# Mutations in an antibody Fv modelled against a transposase

The target is a transposase, or possibly one domain of it, and the binder is an antibody Fv made of VH and VL chains.

Target sequence: MSAPIVVHHSAPTGGRVVTINGEMVGLVHDDHGLIELLRRAGVYDAEHCLDDPHWIEWHGGPAHRYEAA

Starting design: VH: EVQLQQSGAELVKPGASVKLSCTASGFTFTDQSVHWVKQRPEQGLEWIGRIIPSTGTTRYDPKFQGKATITADTSSNSAYLQVSSLTSEDTAVYYCARLDEETGMLAYWGQGTSVTVSS VL: DIQMTQTTSSLSASLGDRVTISCRASQDDLEVQNWYQQKPDGTVKLLIYYIAELQSGVPSRFSGSGSGTDYSLTISNLEQEDVATYFCQQVFLFTRTFGGGTKLEIK

Modelled complex:
Amino acid sequence: MSAPIVVHHSAPTGGRVVTINGEMVGLVHDDHGLIELLRRAGVYDAEHCLDDPHWIEWHGGPAHRYEAA
Amino acid sequence: EVQLQQSGAELVKPGASVKLSCTASGFTFTDQSVHWVKQRPEQGLEWIGRIIPSTGTTRYDPKFQGKATITADTSSNSAYLQVSSLTSEDTAVYYCARLDEETGMLAYWGQGTSVTVSS
Amino acid sequence: DIQMTQTTSSLSASLGDRVTISCRASQDDLEVQNWYQQKPDGTVKLLIYYIAELQSGVPSRFSGSGSGTDYSLTISNLEQEDVATYFCQQVFLFTRTFGGGTKLEIK
């Protein structure tokens, strides 16, 4: 099963789009933005999700990196 | 290949309700959300809400909470929008659209259903 | 709580022109910005997503740009088929907000 949170490949202008269960929640430019977005979306304990592959997948680039590809 | 077919135009009286349908062909409604969008004459697009057909889970824009009800029937591969307590402000074209799960965007749109509220 | 403003509601241009349509968000915060085209017959298509990504099947004369609160759609080498109304959209926390639209006509 794929993780519920997906951080997609970098947008052409930088940053990464985030989906939860396939639905878009926002665009983030760093881990702080990602944690804030997930908290606003109702993800409990968002800080600890970032490296848990049961919760989050990083597509098209390494985790924690947000620069344009 | 992928199509969303919407029900035909409606002429309805104030105070009534209308139920619009959106039926998929070329794919099955399952986990991808189905969205509804309103466009009043000479106006912009307004997102109403969406349903996830497999779970029946909905979200609505607050201005449509209580006005619109979105349902789905996976056995008929259909989603529905009911608009209640109709007024002239509800005269609009209503679109259904399907989310592309890869991008999170409304990539597939129905042709729209015109609803006219008139006495 | 985001409002999207397209201050130009109608725009006339000539074939071959370069046209820019502007969109402004009321607040800058983690939003994803997109563009949609609505043809005169009512047909709606996604054109641009993630600010500047071209949807499959969209001609390369369309491009998107912007950051923060200011976004634009550019059509280079305007063609007759580009007669349409163009809507910007932002997505945040599962909610989608459209701009008021810019109607493009050919002189």

The site combines a stretch of strands from V17 to L27, which includes the acidic E23 and the nonpolar M24 and V25, with a helical face bearing L37, R40 and A41. Numbering is sequential along each chain. Binder residues carry the prefix VH or VL, and residues without a prefix belong to the target.

All structures and effects come from computational prediction, without experimental confirmation. Each variant is made from, and compared with, the best design so far, called the parent.

## VL D29L and VL V32D

The first variant removes one negative charge from CDR-L1 and introduces another. In the parent, VL D29 forms a salt bridge with R40, while VL V32 rests against V17, M24, G26 and L27. Together, the mutations are predicted to render the binder far less potent at binding the target, and both are discarded.

The variant yields no reliable bound structure. Leucine cannot keep the salt bridge, and aspartate would be costly to bury against a nonpolar patch. Either change could be responsible.

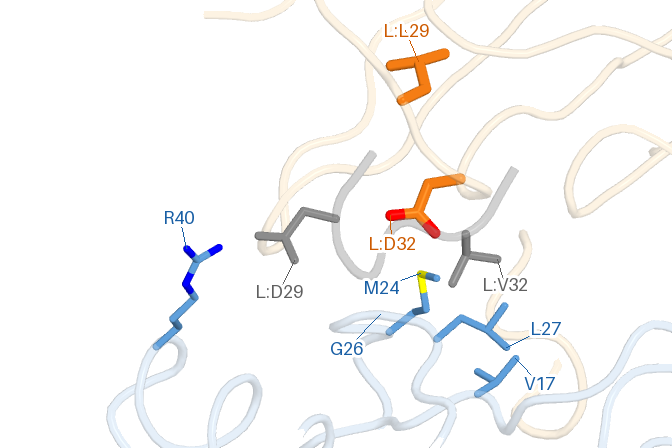
VL D29L and VL V32D with target V17, M24, G26, L27 and R40, showing old side chains in gray, new ones in orange and target residues in blue. These views use one predicted model apiece and draw its polar contacts as dashes; only those that persist from model to model count as bonds in the text.

## VH T103N

VH T103, in CDR-H3, only grazes M24, and here becomes asparagine. The predicted verdict on this mutation is that it is detrimental, so the parent stands.

The asparagine brushes V17 instead. Such marginal contacts do not explain the decline.

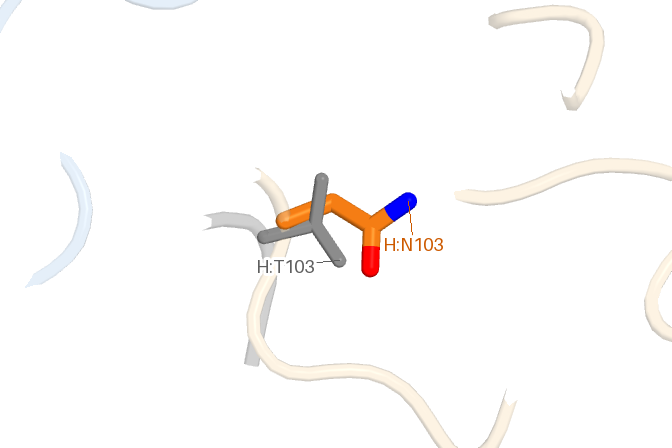
VH T103N, with the old binder laid onto the new pose and no target residue near enough to draw.

## VL E31G

This mutation removes the side chain of VL E31, a CDR-L1 glutamate in slight contact with L27. In the variant, the binder's predicted hold on the target is stronger, and it becomes the parent.

The glycine makes no persistent contact, so the benefit is probably indirect. It may spare the binder a poorly accommodated charge near a nonpolar residue, or let the loop settle more easily.

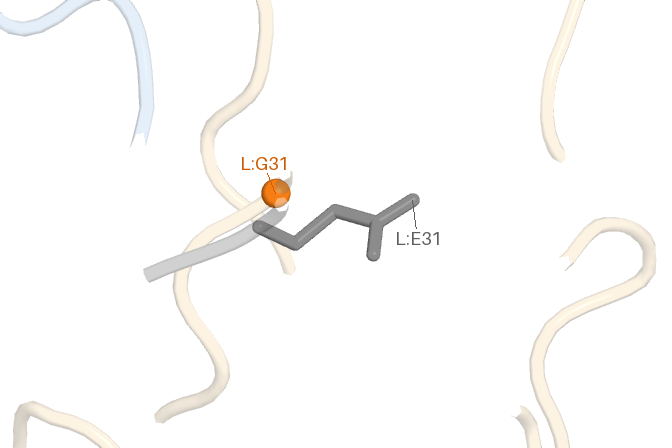
VL E31G, with no target residue close enough to be shown.

## VL Y50D

VL Y50, in CDR-L2, lies against V17 and M24 and is replaced by aspartate. Against the target, the modelled variant performs far worse than the parent and is set aside.

The aspartate only skims A11, V17 and L27, and the backbone hydrogen bond between VL F94 and M24 disappears. A short, charged side chain probably cannot cover the nonpolar surface as the aromatic ring does.

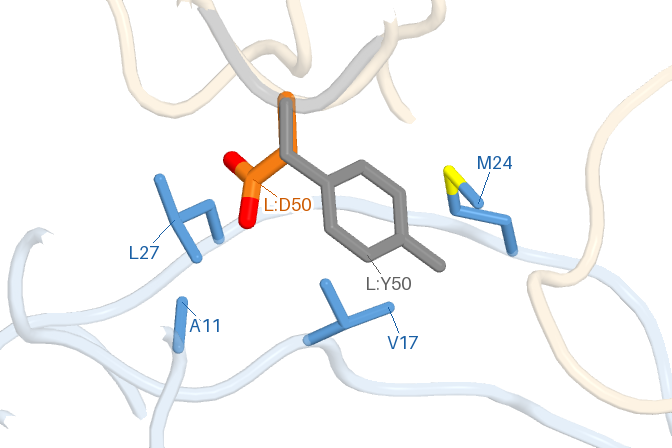
VL Y50D with target A11, V17, M24 and L27.

## VL F92S and VL F94P

This variant replaces both phenylalanines of CDR-L3. VL F92 contacts L37 and R40 on the helix, while VL F94 nestles among I20, E23, V25 and A41 and forms its backbone hydrogen bond with M24. The pair is predicted to make the binder much less potent, and neither mutation is kept.

No dependable pose emerges. Both rings are gone, and proline also lacks the amide hydrogen that backbone pairing can require. The loop probably loses its purchase on strand and helix alike, although this variant cannot apportion the loss.

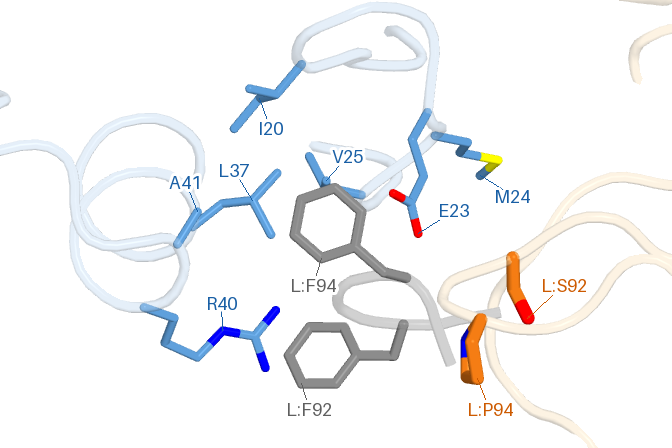
VL F92S and VL F94P with target I20, E23, M24, V25, L37, R40 and A41.

## VL L93I

VL L93 pairs its backbone with V25 and sets its side chain against R40 and A41. The prediction judges its exchange for isoleucine detrimental, and leucine is retained.

Isoleucine preserves these interactions and also reaches L37, but the neighbouring VL F94 loses its hydrogen bond with M24. Branching closer to the backbone may disturb the loop's alignment with the strand by more than the extra packing repays.

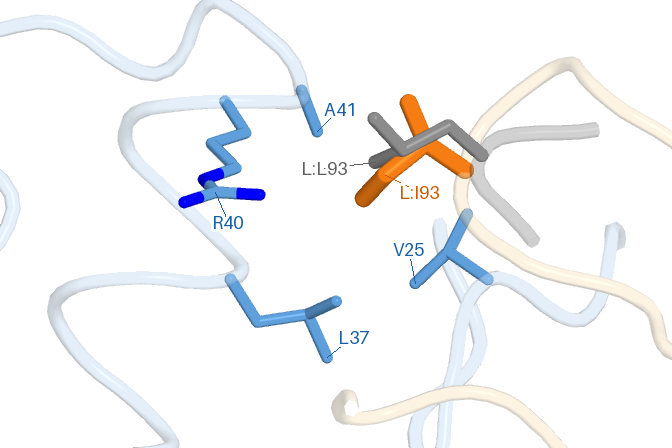
VL L93I with target V25, L37, R40 and A41.

## VL F94L

Here leucine replaces VL F94, which touches I20, E23, V25 and A41 and is bonded to the M24 backbone. The binder's computed hold on the target is weaker, and the parent is unchanged.

Although also hydrophobic, the leucine maintains no stable contact. The position appears to need the reach and flat shape of the ring, which may in turn keep the backbone in place.

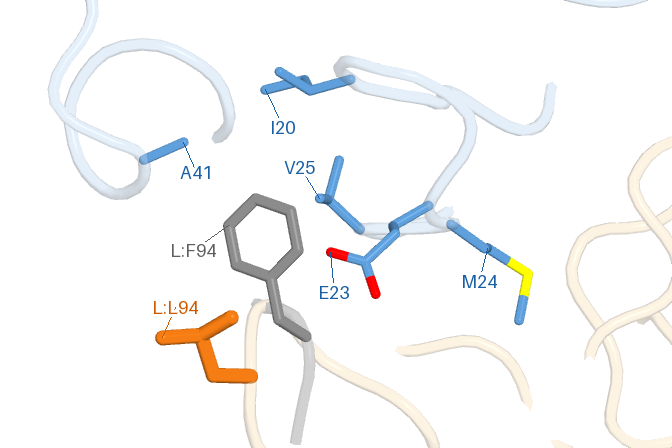
VL F94L with target I20, E23, M24, V25 and A41.

## VH R50S and VH T103I

VH R50, in CDR-H2, forms a salt bridge with E23, and VH T103 lightly touches M24. With serine and isoleucine in their places, the variant is predicted to perform worse than the parent, and it is not carried forward.

The serine has no lasting contact, the isoleucine still only grazes M24, and the bond from VL F94 to M24 is lost. Removal of the charge pair is a plausible cause, but neither mutation is tested alone.

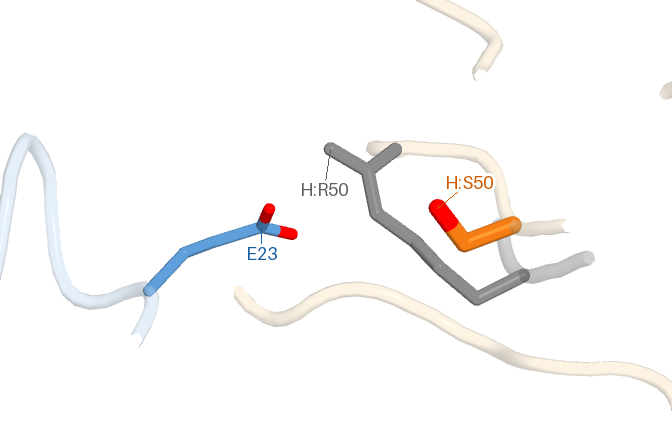
VH R50S with target E23.

## VL R96F

VL R96, in CDR-L3, has no consistent contact with the target and is changed to phenylalanine. The mutation renders the binder more potent in the prediction and joins VL E31G in the parent.

The phenylalanine does not engage the target either, so contacts leave the gain unexplained. This part of CDR-L3 commonly faces VH, and a ring there might support the binding loops better than a charge does.

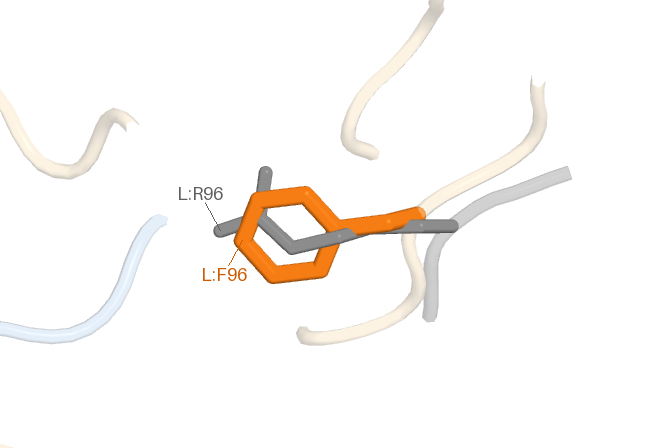
VL R96F, with no target residue within drawing range.

## VH G104A and VL L30G

This variant adds a methyl group to CDR-H3 and removes a side chain from CDR-L1. VH G104 sits at the fringe of G22 and M24, while VL L30 contacts L37 and makes a backbone hydrogen bond with L27. The computed verdict is that the pair is beneficial, and both mutations enter the parent.

The alanine now presses against M24, and the glycine keeps the L27 bond while giving up L37. Closer packing around the methionine or a more relaxed CDR-L1 could account for the gain, and their contributions cannot be separated.

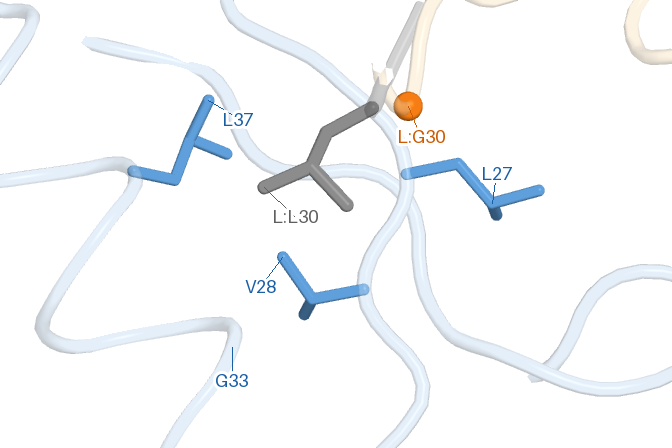
VL L30G with target L27, V28, G33 and L37.

## VH D31E

VH D31, in CDR-H1, makes no regular contact with the target and is lengthened to glutamate. The binder's predicted hold is essentially unchanged, so the parent remains.

The glutamate likewise finds no partner, as might be expected when the same charge is kept outside the interface.

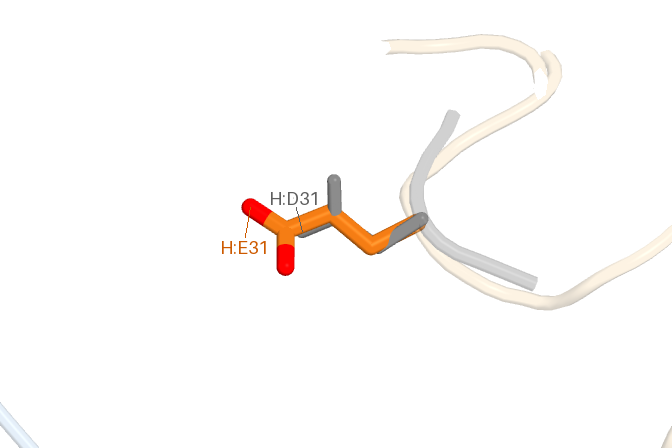
VH D31E, with no target residue nearby to display.

## VL F92G

Glycine replaces VL F92, whose ring lies against L37 and R40. The modelled variant performs far worse than the parent and is dropped.

The glycine only brushes M24 and V25, and the binder shifts. VH E102 gains a hydrogen bond to H8, and VL Y50 trades M24 for H9 and A11, while VL V32 loses G26 and VL F94 loses I20. These scattered changes suggest that the ring on the helix helps orient the whole Fv.

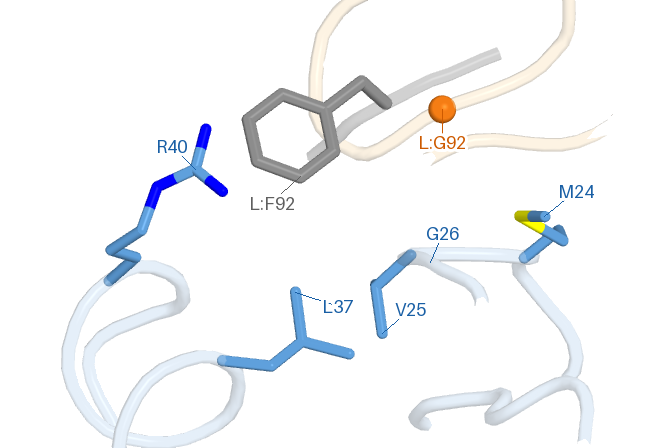
VL F92G with target M24, V25, G26, L37 and R40.

## VH E101D and VH T103N

Within CDR-H3, VH E101 has no sustained target contact, and VH T103 is in glancing contact with M24. Changing them to aspartate and asparagine is predicted to leave the binder neither more nor less potent, and the parent is kept.

The aspartate remains unengaged, and the asparagine grazes M24 much as threonine does. The earlier penalty of VH T103N is not apparent, perhaps because the parent has changed or the second mutation offsets it.

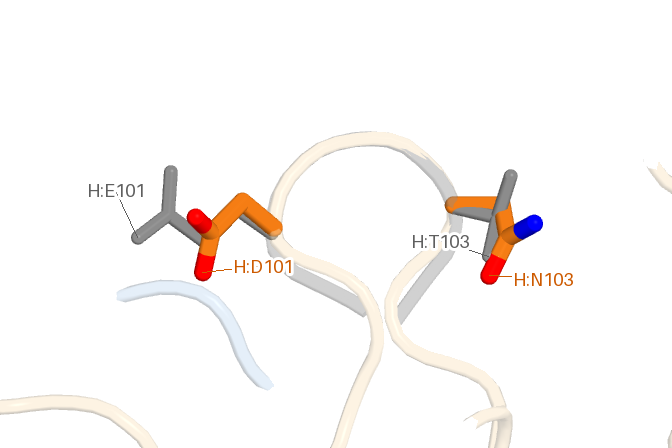
VH E101D and VH T103N, with no target residue close enough to appear.

## VH L99P and VH T103N

The same asparagine is now paired with proline at VH L99. In the parent, this leucine skims G22 and E23, and VH T103 skims M24. The prediction finds the combination inconsequential, and it is not adopted.

The proline makes no stable contact, the asparagine stays at the edge of M24, and VH R50 loses its packing against E23. These peripheral contacts seem to contribute little, although opposing effects could cancel.

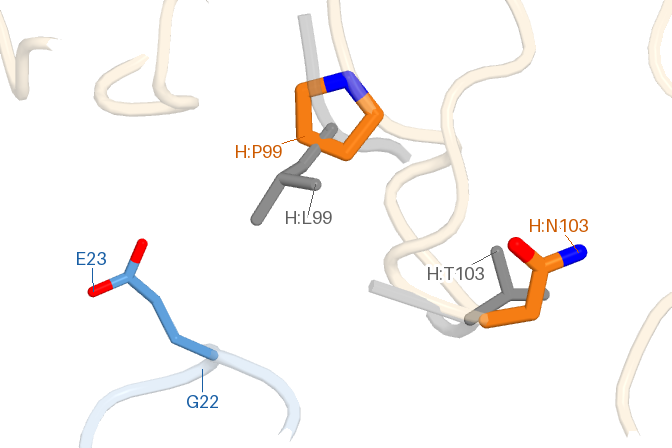
VH L99P and VH T103N with target G22 and E23.

## VL L93Y

Tyrosine replaces VL L93, which is bonded to the V25 backbone and rests on R40 and A41. In this variant the binder's predicted hold is weaker, and leucine again stays.

The tyrosine keeps those interactions, adds packing with V25 and L37, and hydrogen bonds to the L37 backbone. However, VL Y50 loses M24, VL F92 loses L37 and VL F94 loses I20. As with isoleucine, local gains seem to come at the expense of other residues' fit.

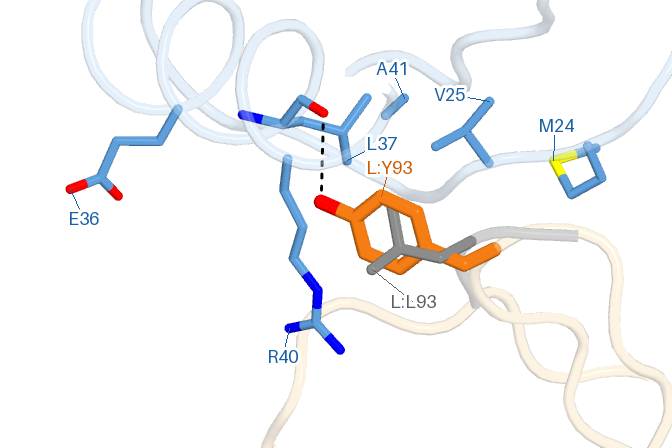
VL L93Y with target M24, V25, E36, L37, R40 and A41.

## The resulting design

The best design carries VH G104A, VL L30G, VL E31G and VL R96F. It is predicted to bind far better than the starting design, and its interface is modelled with confidence.

Final design: VH: EVQLQQSGAELVKPGASVKLSCTASGFTFTDQSVHWVKQRPEQGLEWIGRIIPSTGTTRYDPKFQGKATITADTSSNSAYLQVSSLTSEDTAVYYCARLDEETAMLAYWGQGTSVTVSS VL: DIQMTQTTSSLSASLGDRVTISCRASQDDGGVQNWYQQKPDGTVKLLIYYIAELQSGVPSRFSGSGSGTDYSLTISNLEQEDVATYFCQQVFLFTFTFGGGTKLEIK

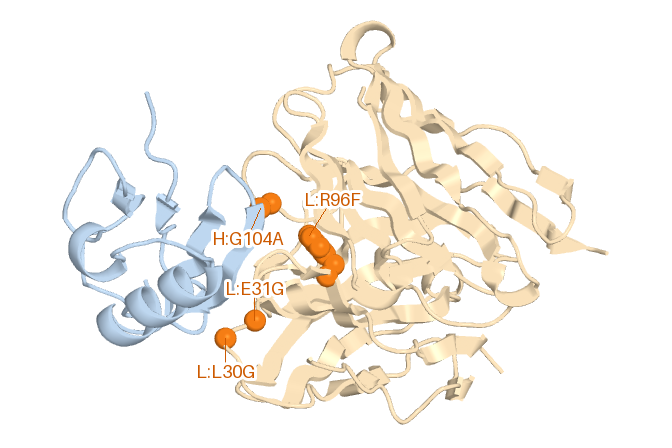
The final complex, with the target in pale blue, the binder in pale orange and the side chains that differ from the start as orange spheres.

## What the target wants from a binder

The predictions favor a CDR-L3 that spans strand and helix, with phenylalanine at VL 92 against L37 and R40, leucine at VL 93, and phenylalanine at VL 94 among I20, V25 and A41. Backbone hydrogen bonds from VL 93 and VL 94 to V25 and M24, and from VL 30 to L27, align the binder with the strand.

Around V17 and M24, the favored surface is largely nonpolar, supplied by VL Y50, VL V32, VL V91, VH A104 and VH M105. E23 is met by the positive charge of VH R50 and a hydrogen bond from VH S33. Glycine at VL 31 and phenylalanine at VL 96 appear to help indirectly, while glycine at VL 30 is supported only together with VH G104A.

The predictions argue against placing acidic side chains on the nonpolar patch, shrinking the rings at VL 92 or VL 94, and gaining contacts at VL 93 at the cost of those already made by its neighbours.